# Shaping a minibinder against dephospho-CoA kinase

The starting design was a helical minibinder of 72 residues, set against a GTP-dependent dephospho-CoA kinase from the Stenosarchaea group.

Starting design: MREEEQRLREEEMIKRYKEQIREFMKELDPEERERFREFAESLKKMGISEYDYYKIVWRAALYMFLEERRRQ

Target: MKLTPTVEAILKRPLGVLIRGDPPQPYGILSMSFGHELPIVAVGDVVTKSLEDEGITPILSIFDGHTKRRSMNTAEELRAKADMVVSNPRSAITRELWDAIKHCDFNYRKLFIDGEEDLATLPAILFAPEGSLVVYGQPDEGIVVVHITDEKRDEVRSILAMMEGETWN

Folding the sequences together gives this model.
Amino acid sequence: MKLTPTVEAILKRPLGVLIRGDPPQPYGILSMSFGHELPIVAVGDVVTKSLEDEGITPILSIFDGHTKRRSMNTAEELRAKADMVVSNPRSAITRELWDAIKHCDFNYRKLFIDGEEDLATLPAILFAPEGSLVVYGQPDEGIVVVHITDEKRDEVRSILAMMEGETWN
Amino acid sequence: MREEEQRLREEEMIKRYKEQIREFMKELDPEERERFREFAESLKKMGISEYDYYKIVWRAALYMFLEERRRQ
Repeated sequence: MKLTPTVEAILKRPLGVLIRGDPPQPYGILSMSFGHELPIVAVGDVVTKSLEDEGITPILSIFDGHTKRRSMNTAEELRAKADMVVSNPRSAITRELWDAIKHCDFNYRKLFIDGEEDLATLPAILFAPEGSLVVYGQPDEGIVVVHITDEKRDEVRSILAMMEGETWN
Repeated sequence: MREEEQRLREEEMIKRYKEQIREFMKELDPEERERFREFAESLKKMGISEYDYYKIVWRAALYMFLEERRRQ
């Protein structure tokens, strides 16, 4: 599946609750207000680290090798420690990425993406357990918290239907 | 009966959360108050029960209240 201008425009708005602020404040608010008992899927290295600093271990962490990282050895180390590794180029959702999240058991797994992680949020919302939270960063604003319900999954299915190319179950 | 007792308990807790939220918000500066209002408004769209909404909002207000006092 490939990003379209329509989907890109939709995704400029938060898919859930925006908690504004600079780290650690939005993570402190999340931790205190939602507690530690709700399962969390983390999208992004900063999100994962910040949640762990609050004492929260995500049930799935999704991160990329970052073409902007200063060291390729760091990316190789993250890849080597991951439970799952997929390729996902910019502005796309590959079959590999889709299937990795779809078939995830959400038992504290680490998914390394060789490429770009941003669109992984969509299959994460679709396949994360009912009642869990998906958390991702909103650049220059804070973090977004998505509560997983059938309604939110239907919203994401509608967004995915506006992508280009083949859609999957 | 058990469902009725739970509903009444939740209604009582909602009243307590609302009062505590008002008390915590009095201590925040205007910028923190506005950020809290934005959070509370966006949370309404989350599709959660009224009880869970006020519980979460109360916990957020408490956190911000404690942060404000820490800075003093």

From the binder's second helix, Phe39, Ser42, Leu43 and Met46 gathered around Val17 on a target strand, while Arg35 and Glu38 made polar contacts nearby. From its third helix, Ile56, Arg59, Leu62 and Tyr63 lay along a helical stretch of the target, from Gly28 to Phe34.

All structures and binding effects here came from computation, not measurement. Each variant changed the best binder so far, called the parent, and was compared with it.

## 1. Position 63

Lysine in place of Tyr63 removed a ring that rested on target Gly28, Ile29 and Met32. Predicted binding worsened, and the parent stayed. No reliable pose emerged, possibly because a flexible, charged chain could not cover this nonpolar patch.

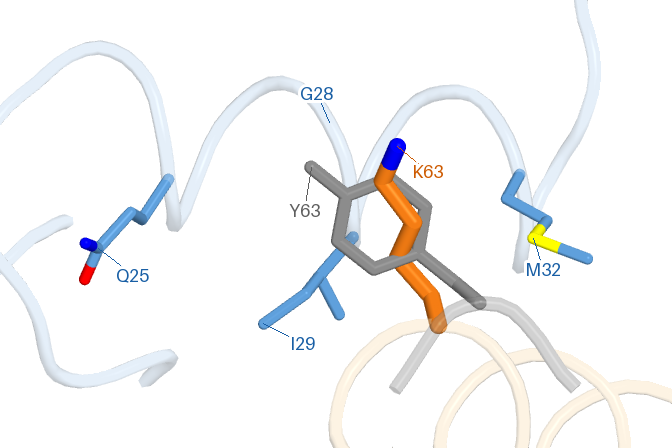
Lysine (new, orange) in place of Tyr63 (old, gray), with target Gly28, Ile29 and Met32 (blue). Each close-up shows one of several predicted models, with close polar atoms joined by dashes; the text goes by what most predictions agree on, which may be fewer bonds.

## 2. Position 63 again

Glutamate in place of Tyr63 brought the opposite charge to the same patch. The parent remained the better predicted binder, and the variant's placement was uncertain. Since both charges did worse, losing the ring was the likely cause.

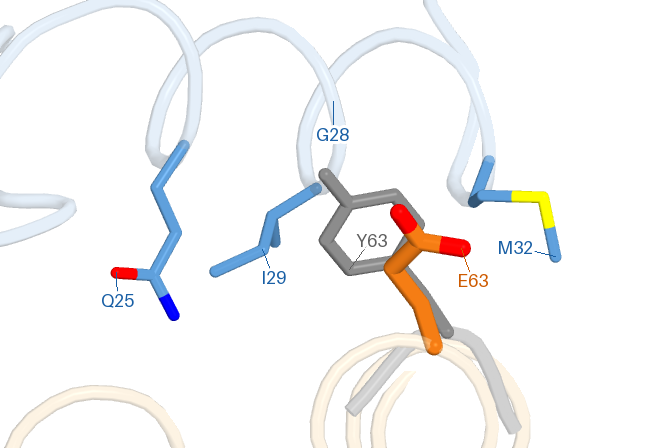
Glutamate in place of Tyr63, with target Gly28, Ile29 and Met32.

## 3. Position 32

With asparagine in place of Glu32, which grazed target Gln25, the binder was expected to grip about the same, and the change was not kept. Asparagine also only brushed Gln25. Binder Met64 reached target Ile29 and binder Glu67 hydrogen-bonded to target Gln25, without evident benefit.

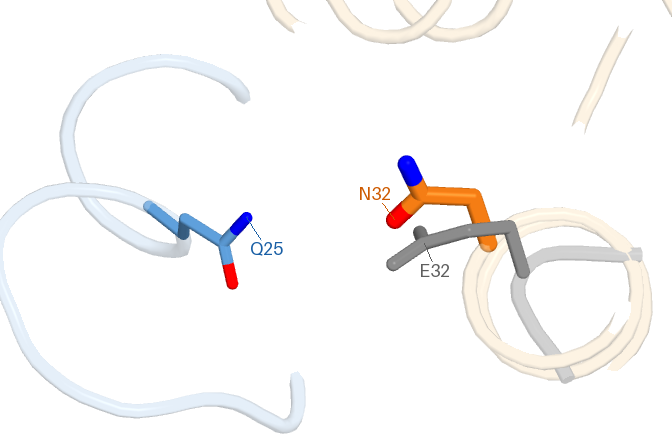
Asparagine in place of Glu32, beside target Gln25.

## 4. Positions 42, 43 and 59

This variant had tyrosine in place of Ser42, lysine in place of Leu43 and phenylalanine in place of Arg59. On the target, the serine had touched Val17, the leucine Val17 and Phe34, and the arginine Met32 and Ser33. Computed binding worsened sharply, and no dependable pose remained. Crowding at Val17 or a buried lysine charge may have been responsible.

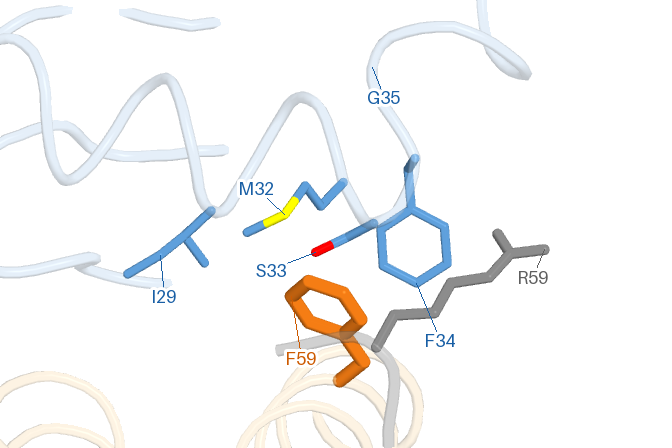
Phenylalanine in place of Arg59, near target Met32, Ser33 and Phe34.

## 5. Positions 35, 43 and 56

Leucine went in place of Arg35, and alanine in place of both Leu43 and Ile56. The arginine had hydrogen-bonded to target Gln25 and the backbone of target Arg20. Leu43 had touched target Val17 and Phe34, and Ile56 target Ser33 and Phe34. The parent was far outperformed in predicted binding, and this variant replaced it.

Leu35 lay against target Arg20, Gln25 and Ile29, Ala43 only grazed target Val17, and Ala56 kept the isoleucine's partners. Binder Ile48, Met64 and Glu32 gained contacts with target Phe34, Ile29 and Gln25 respectively, while binder Arg59 left target Ser33. Smaller side chains may have let the helices settle closer, though no change could be credited alone.

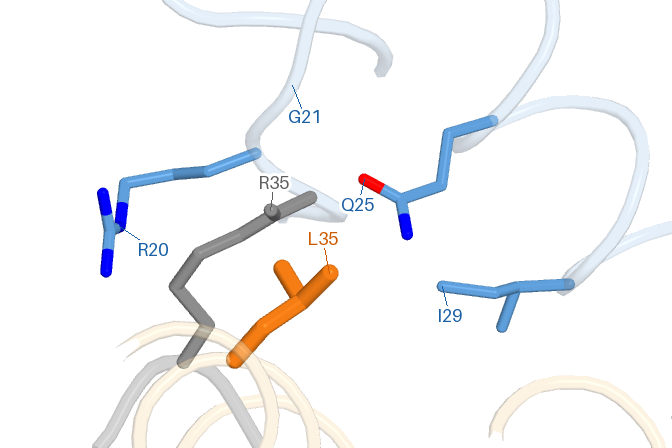
Leucine in place of Arg35, with target Arg20, Gln25 and Ile29.

## 6. Position 42

With glycine in place of Ser42, which sat against target Val17, the modelled grip improved, and the variant became the parent. Glycine scarcely met Val17, so added contact did not explain the gain. Although glycine usually destabilizes helices, removing the side chain may have eased a tight fit.

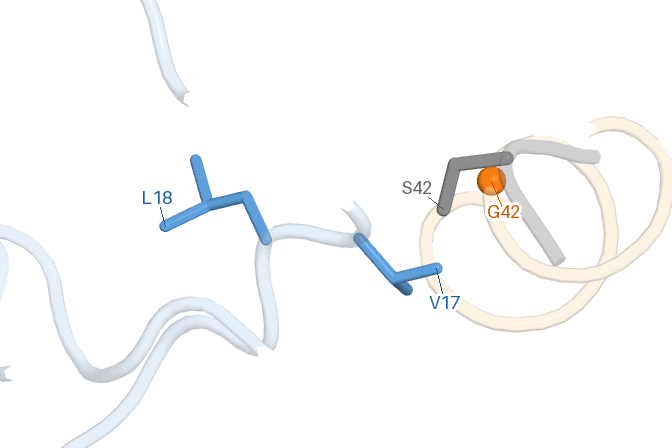
Glycine in place of Ser42, with target Val17 and Leu18.

## 7. Positions 32, 52 and 64

Asparagine went in place of Glu32, leucine in place of Asp52 and isoleucine in place of Met64. Glu32 had hydrogen-bonded to target Gln25, Asp52 had no steady partner, and Met64 had touched target Ile29. Predicted binding improved, and all three changes were carried forward.

Asn32 lost the hydrogen bond, Ile64 stayed on target Ile29, and Leu52 reached Glu37 and Leu38 in a target loop. Trading a negative charge for a nonpolar group beside that glutamate plausibly helped, but was not tested alone.

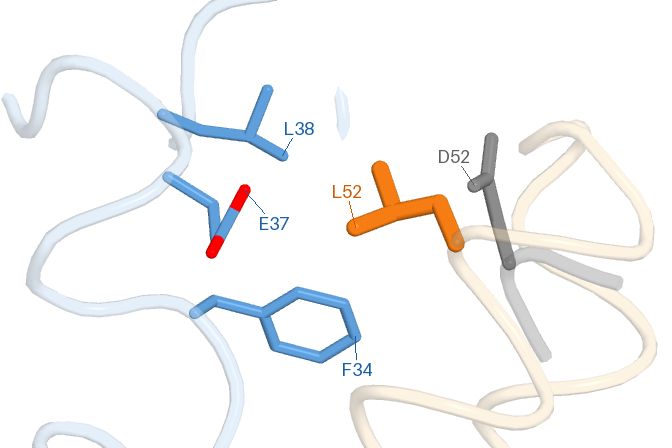
Leucine in place of Asp52, with target Phe34, Glu37 and Leu38.

## 8. Positions 2, 6 and 66

Serine in place of Arg2, arginine in place of Gln6 and glutamine in place of Leu66 altered sites without lasting target contact. The variant matched the parent in predicted binding and was set aside. The new residues also stayed off the target, which probably explained the tie.

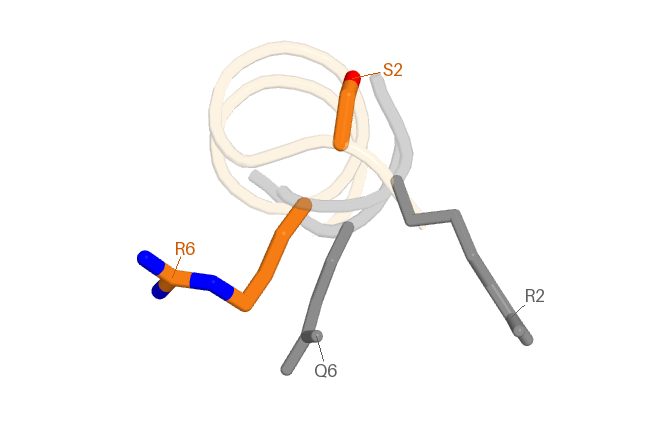
Serine in place of Arg2 and arginine in place of Gln6, with no target residue nearby.

## 9. Positions 48, 56 and 64

Methionine went in place of Ile48, serine in place of Ala56 and leucine in place of Ile64. Their target partners had been Phe34 and His147, Ser33 and Phe34, and Ile29, respectively. This binder was expected to grip worse, so the parent stayed.

Those partners persisted, and binder Asn32 and Glu67 gained hydrogen bonds to target Gln25, but binder Leu52 lost the target loop. The new shapes may have tilted the binder away from it.

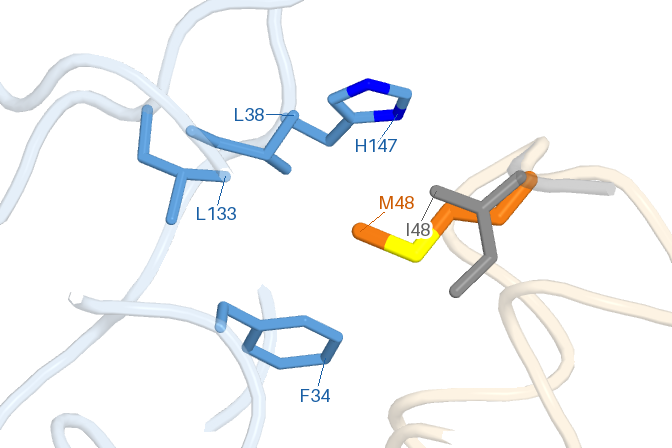
Methionine in place of Ile48, with target Phe34, Leu38, Leu133 and His147.

## 10. Positions 11, 15 and 26

Arginine in place of Glu11, proline in place of Lys15 and alanine in place of Lys26 changed first-helix sites with no steady target partner. Computed binding held level, and the parent was retained. None of the new residues engaged the target, so any strain from proline apparently spared the interface.

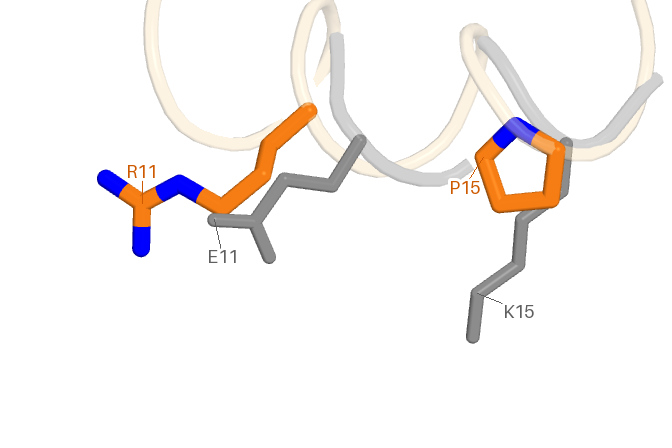
Arginine in place of Glu11 and proline in place of Lys15, away from the target.

## 11. Positions 48, 59 and 64

Asparagine went in place of Ile48, tyrosine in place of Arg59 and glutamine in place of Ile64. Ile48 had covered target Phe34 and His147, and Ile64 target Ile29. Arg59 had lain on target Met32 and hydrogen-bonded to its backbone. The parent remained by far the better predicted binder.

Asn48 made only glancing contacts, Tyr59 touched Met32 without the hydrogen bond, and Gln64 bonded to target Gln25. Binder Ala43 gained target Phe34, but binder Leu35 and Leu52 lost target Ile29 and Leu38 respectively. The amides probably substituted poorly for nonpolar packing.

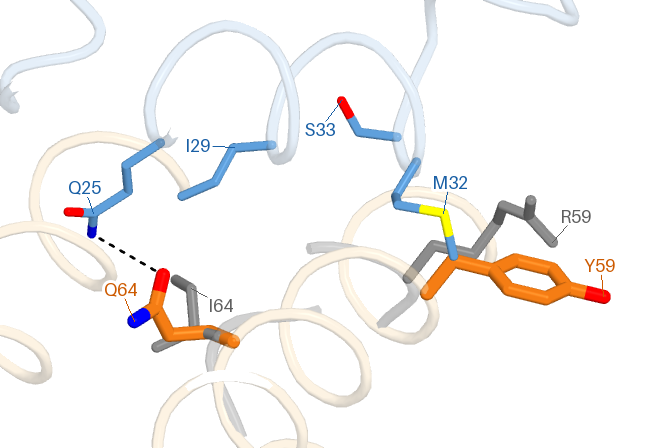
Tyrosine in place of Arg59 and glutamine in place of Ile64, with target Gln25, Ile29 and Met32.

## 12. Positions 39, 59 and 60

Lysine went in place of Phe39, isoleucine in place of Arg59 and asparagine in place of Ala60. Phe39 had spanned target Val17, Ile19, Ile29, Ser33 and Phe34, Arg59 had held target Met32, and Ala60 had skimmed target Ile29 and Ser33. The modelled grip was far weaker, with no trustworthy pose. A charge in the hydrophobic center was a likely contributor.

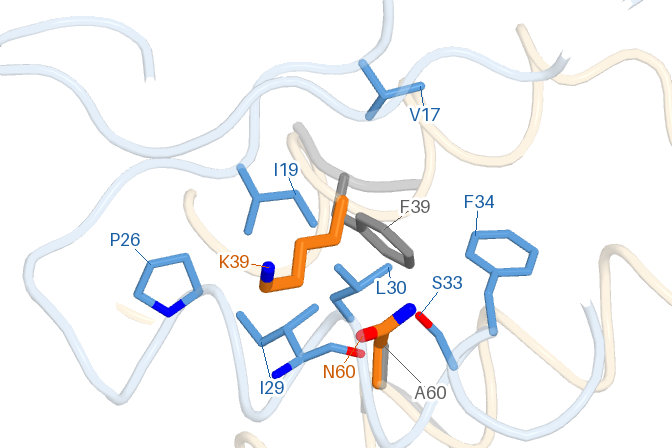
Lysine in place of Phe39 and asparagine in place of Ala60, laid onto the parent's pose near target Val17, Ile19 and Ile29.

## 13. Positions 39, 59 and 62

Tryptophan went in place of the central Phe39, isoleucine in place of Arg59 and tyrosine in place of Leu62. Arg59 had bonded to target Met32, which Leu62 only brushed. Predicted binding fell steeply.

Trp39 kept the old ring's partners except target Ser33. Ile59 touched target Met32 and Ser33 without a hydrogen bond, Tyr62 found no steady partner, and binder Leu35 lost target Ile29. Either the larger ring or the missing bond could have mattered.

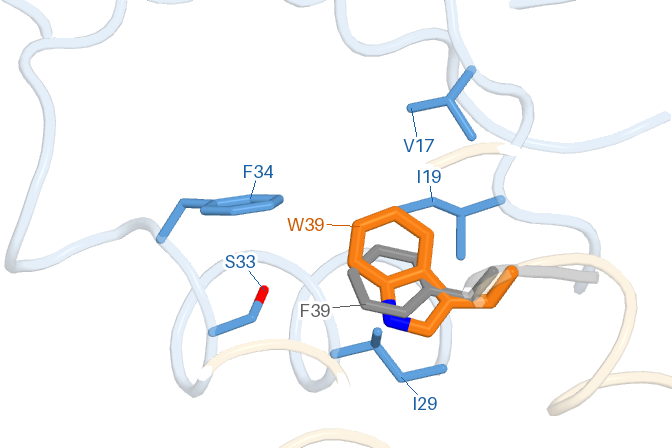
Tryptophan in place of Phe39, with target Val17, Ile19, Ile29 and Phe34.

## 14. Positions 38, 39 and 46

Alanine went in place of Glu38, tyrosine in place of the central Phe39 and alanine in place of Met46. Glu38 had formed a salt bridge with target Arg20, and Met46 had covered target Val17, Phe34 and His147. The parent was predicted to bind far better, and the variant could not be placed reliably. Lost contacts and a buried hydroxyl were both plausible costs.

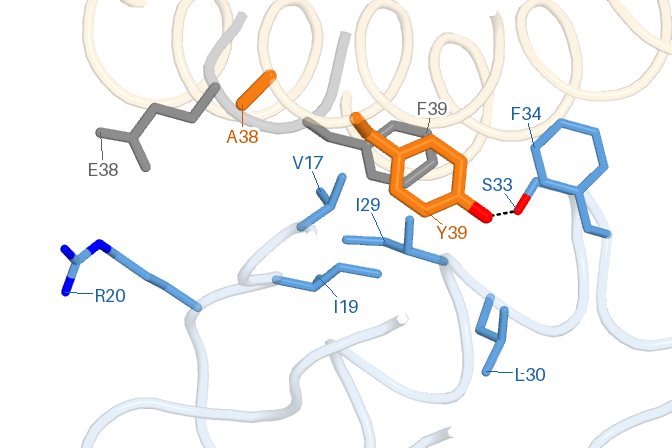
Tyrosine in place of Phe39 and alanine in place of Glu38, with target Ile19, Arg20 and Ile29.

## 15. Positions 35, 39 and 42

Glutamine went in place of Leu35, aspartate in place of Phe39 and tyrosine in place of Gly42. Flanking the central ring, Leu35 had touched target Arg20 and Ile29, and Gly42 had grazed target Val17. The expected grip was much poorer and the pose unresolved. Polar groups on a nonpolar surface, and bulk against Val17, probably spoiled the fit.

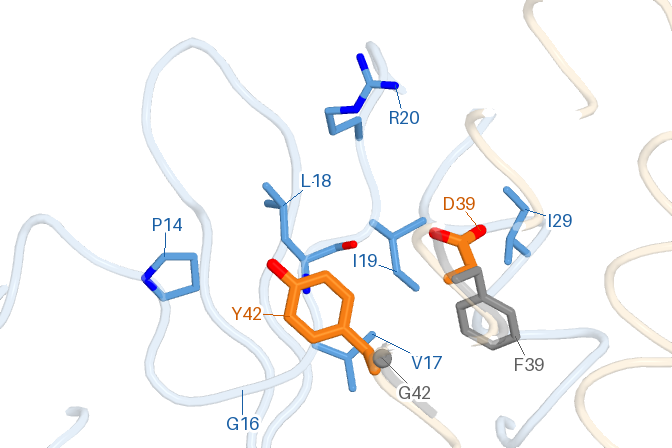
Aspartate in place of Phe39 and tyrosine in place of Gly42, laid onto the parent's pose near target Val17, Ile19 and Ile29.

## 16. Position 71

Lysine in place of Arg71 changed a residue that just reached target Gln25. Computed binding held, and the parent stayed. Lysine kept both the charge and the marginal contact, so the target presumably met little difference.

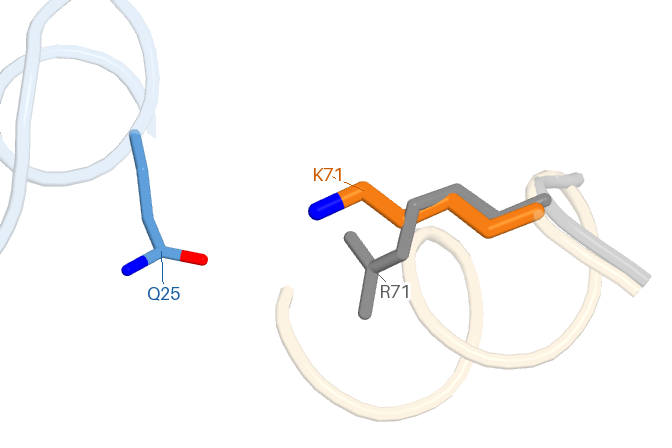
Lysine in place of Arg71, beside target Gln25.

## 17. Positions 38, 39 and 46 again

Tryptophan in place of Glu38, leucine in place of Phe39 and aspartate in place of Met46 replaced the bridge to target Arg20 and much of the cover over target Val17 and Phe34. The parent remained much the better predicted binder. No clear pose emerged, perhaps because the bridge was gone and aspartate faced nonpolar residues.

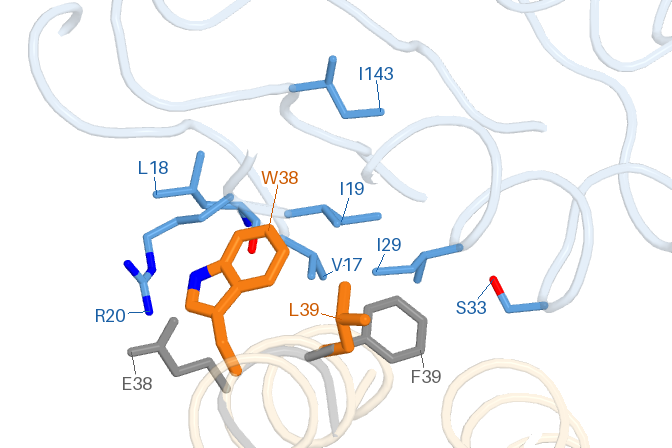
Leucine in place of Phe39 and tryptophan in place of Glu38, laid onto the parent's pose near target Val17, Ile19 and Arg20.

## 18. Positions 35, 39 and 52

Glutamate went in place of Leu35, isoleucine in place of the central Phe39 and asparagine in place of Leu52. Leu35 had rested on target Arg20 and Ile29, and Leu52 on the target loop. This binder was predicted to grip far worse, and its position was uncertain. Losing nonpolar surface at both center and edges was the likely reason.

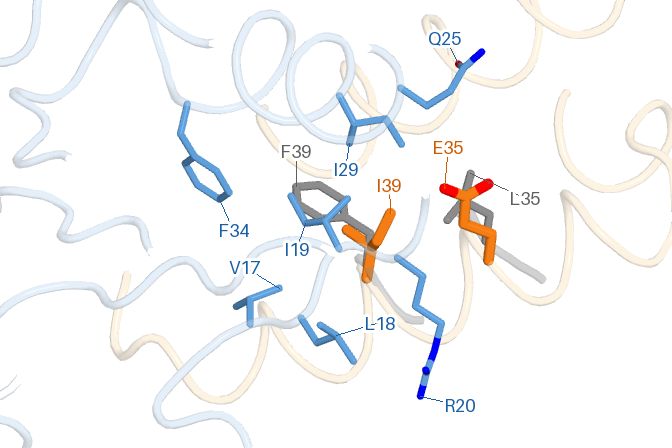
Isoleucine in place of Phe39 and glutamate in place of Leu35, with target Ile19, Arg20 and Ile29.

## What the predictions favored

Variant 7 was the best overall, with far better predicted binding than the start. It carried Asn32, Leu35, Gly42, Ala43, Leu52, Ala56 and Ile64.

Final design: MREEEQRLREEEMIKRYKEQIREFMKELDPENRELFREFAEGAKKMGISEYLYYKAVWRAALYIFLEERRRQ

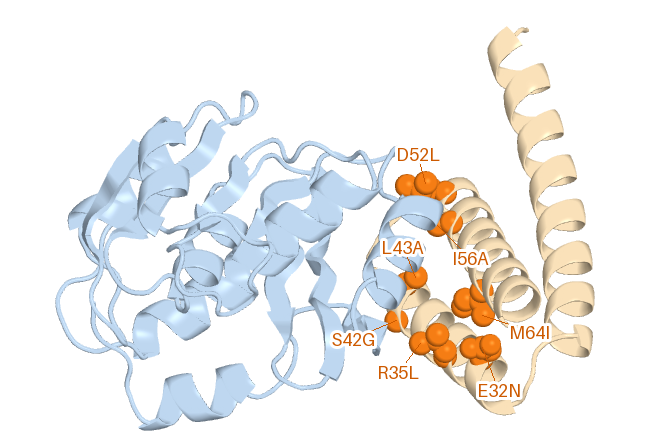
The final complex, with the target pale blue, the binder pale orange and side chains differing from the start as orange spheres.

The predictions favored a nonpolar face centered on binder Phe39, over target Val17, Ile19, Ile29 and Phe34. Every variant replacing that ring fared far worse, although each carried other changes too. Around it, the favored binder had nonpolar side chains at 35, 46, 48, 52 and 64, tyrosine at 63, and small residues at 42, 43 and 56, of which only glycine at 42 was tested alone.

Polar links completed the interface: binder Glu38 and Lys55 formed salt bridges with target Arg20 and Glu37 respectively, and binder Arg59 bonded to the backbone of target Met32. Changes away from this face mattered little. Within it, the predictions argued against charge at 63 and, less directly, against bulk at 42 and polar or charged replacements for the nonpolar contacts.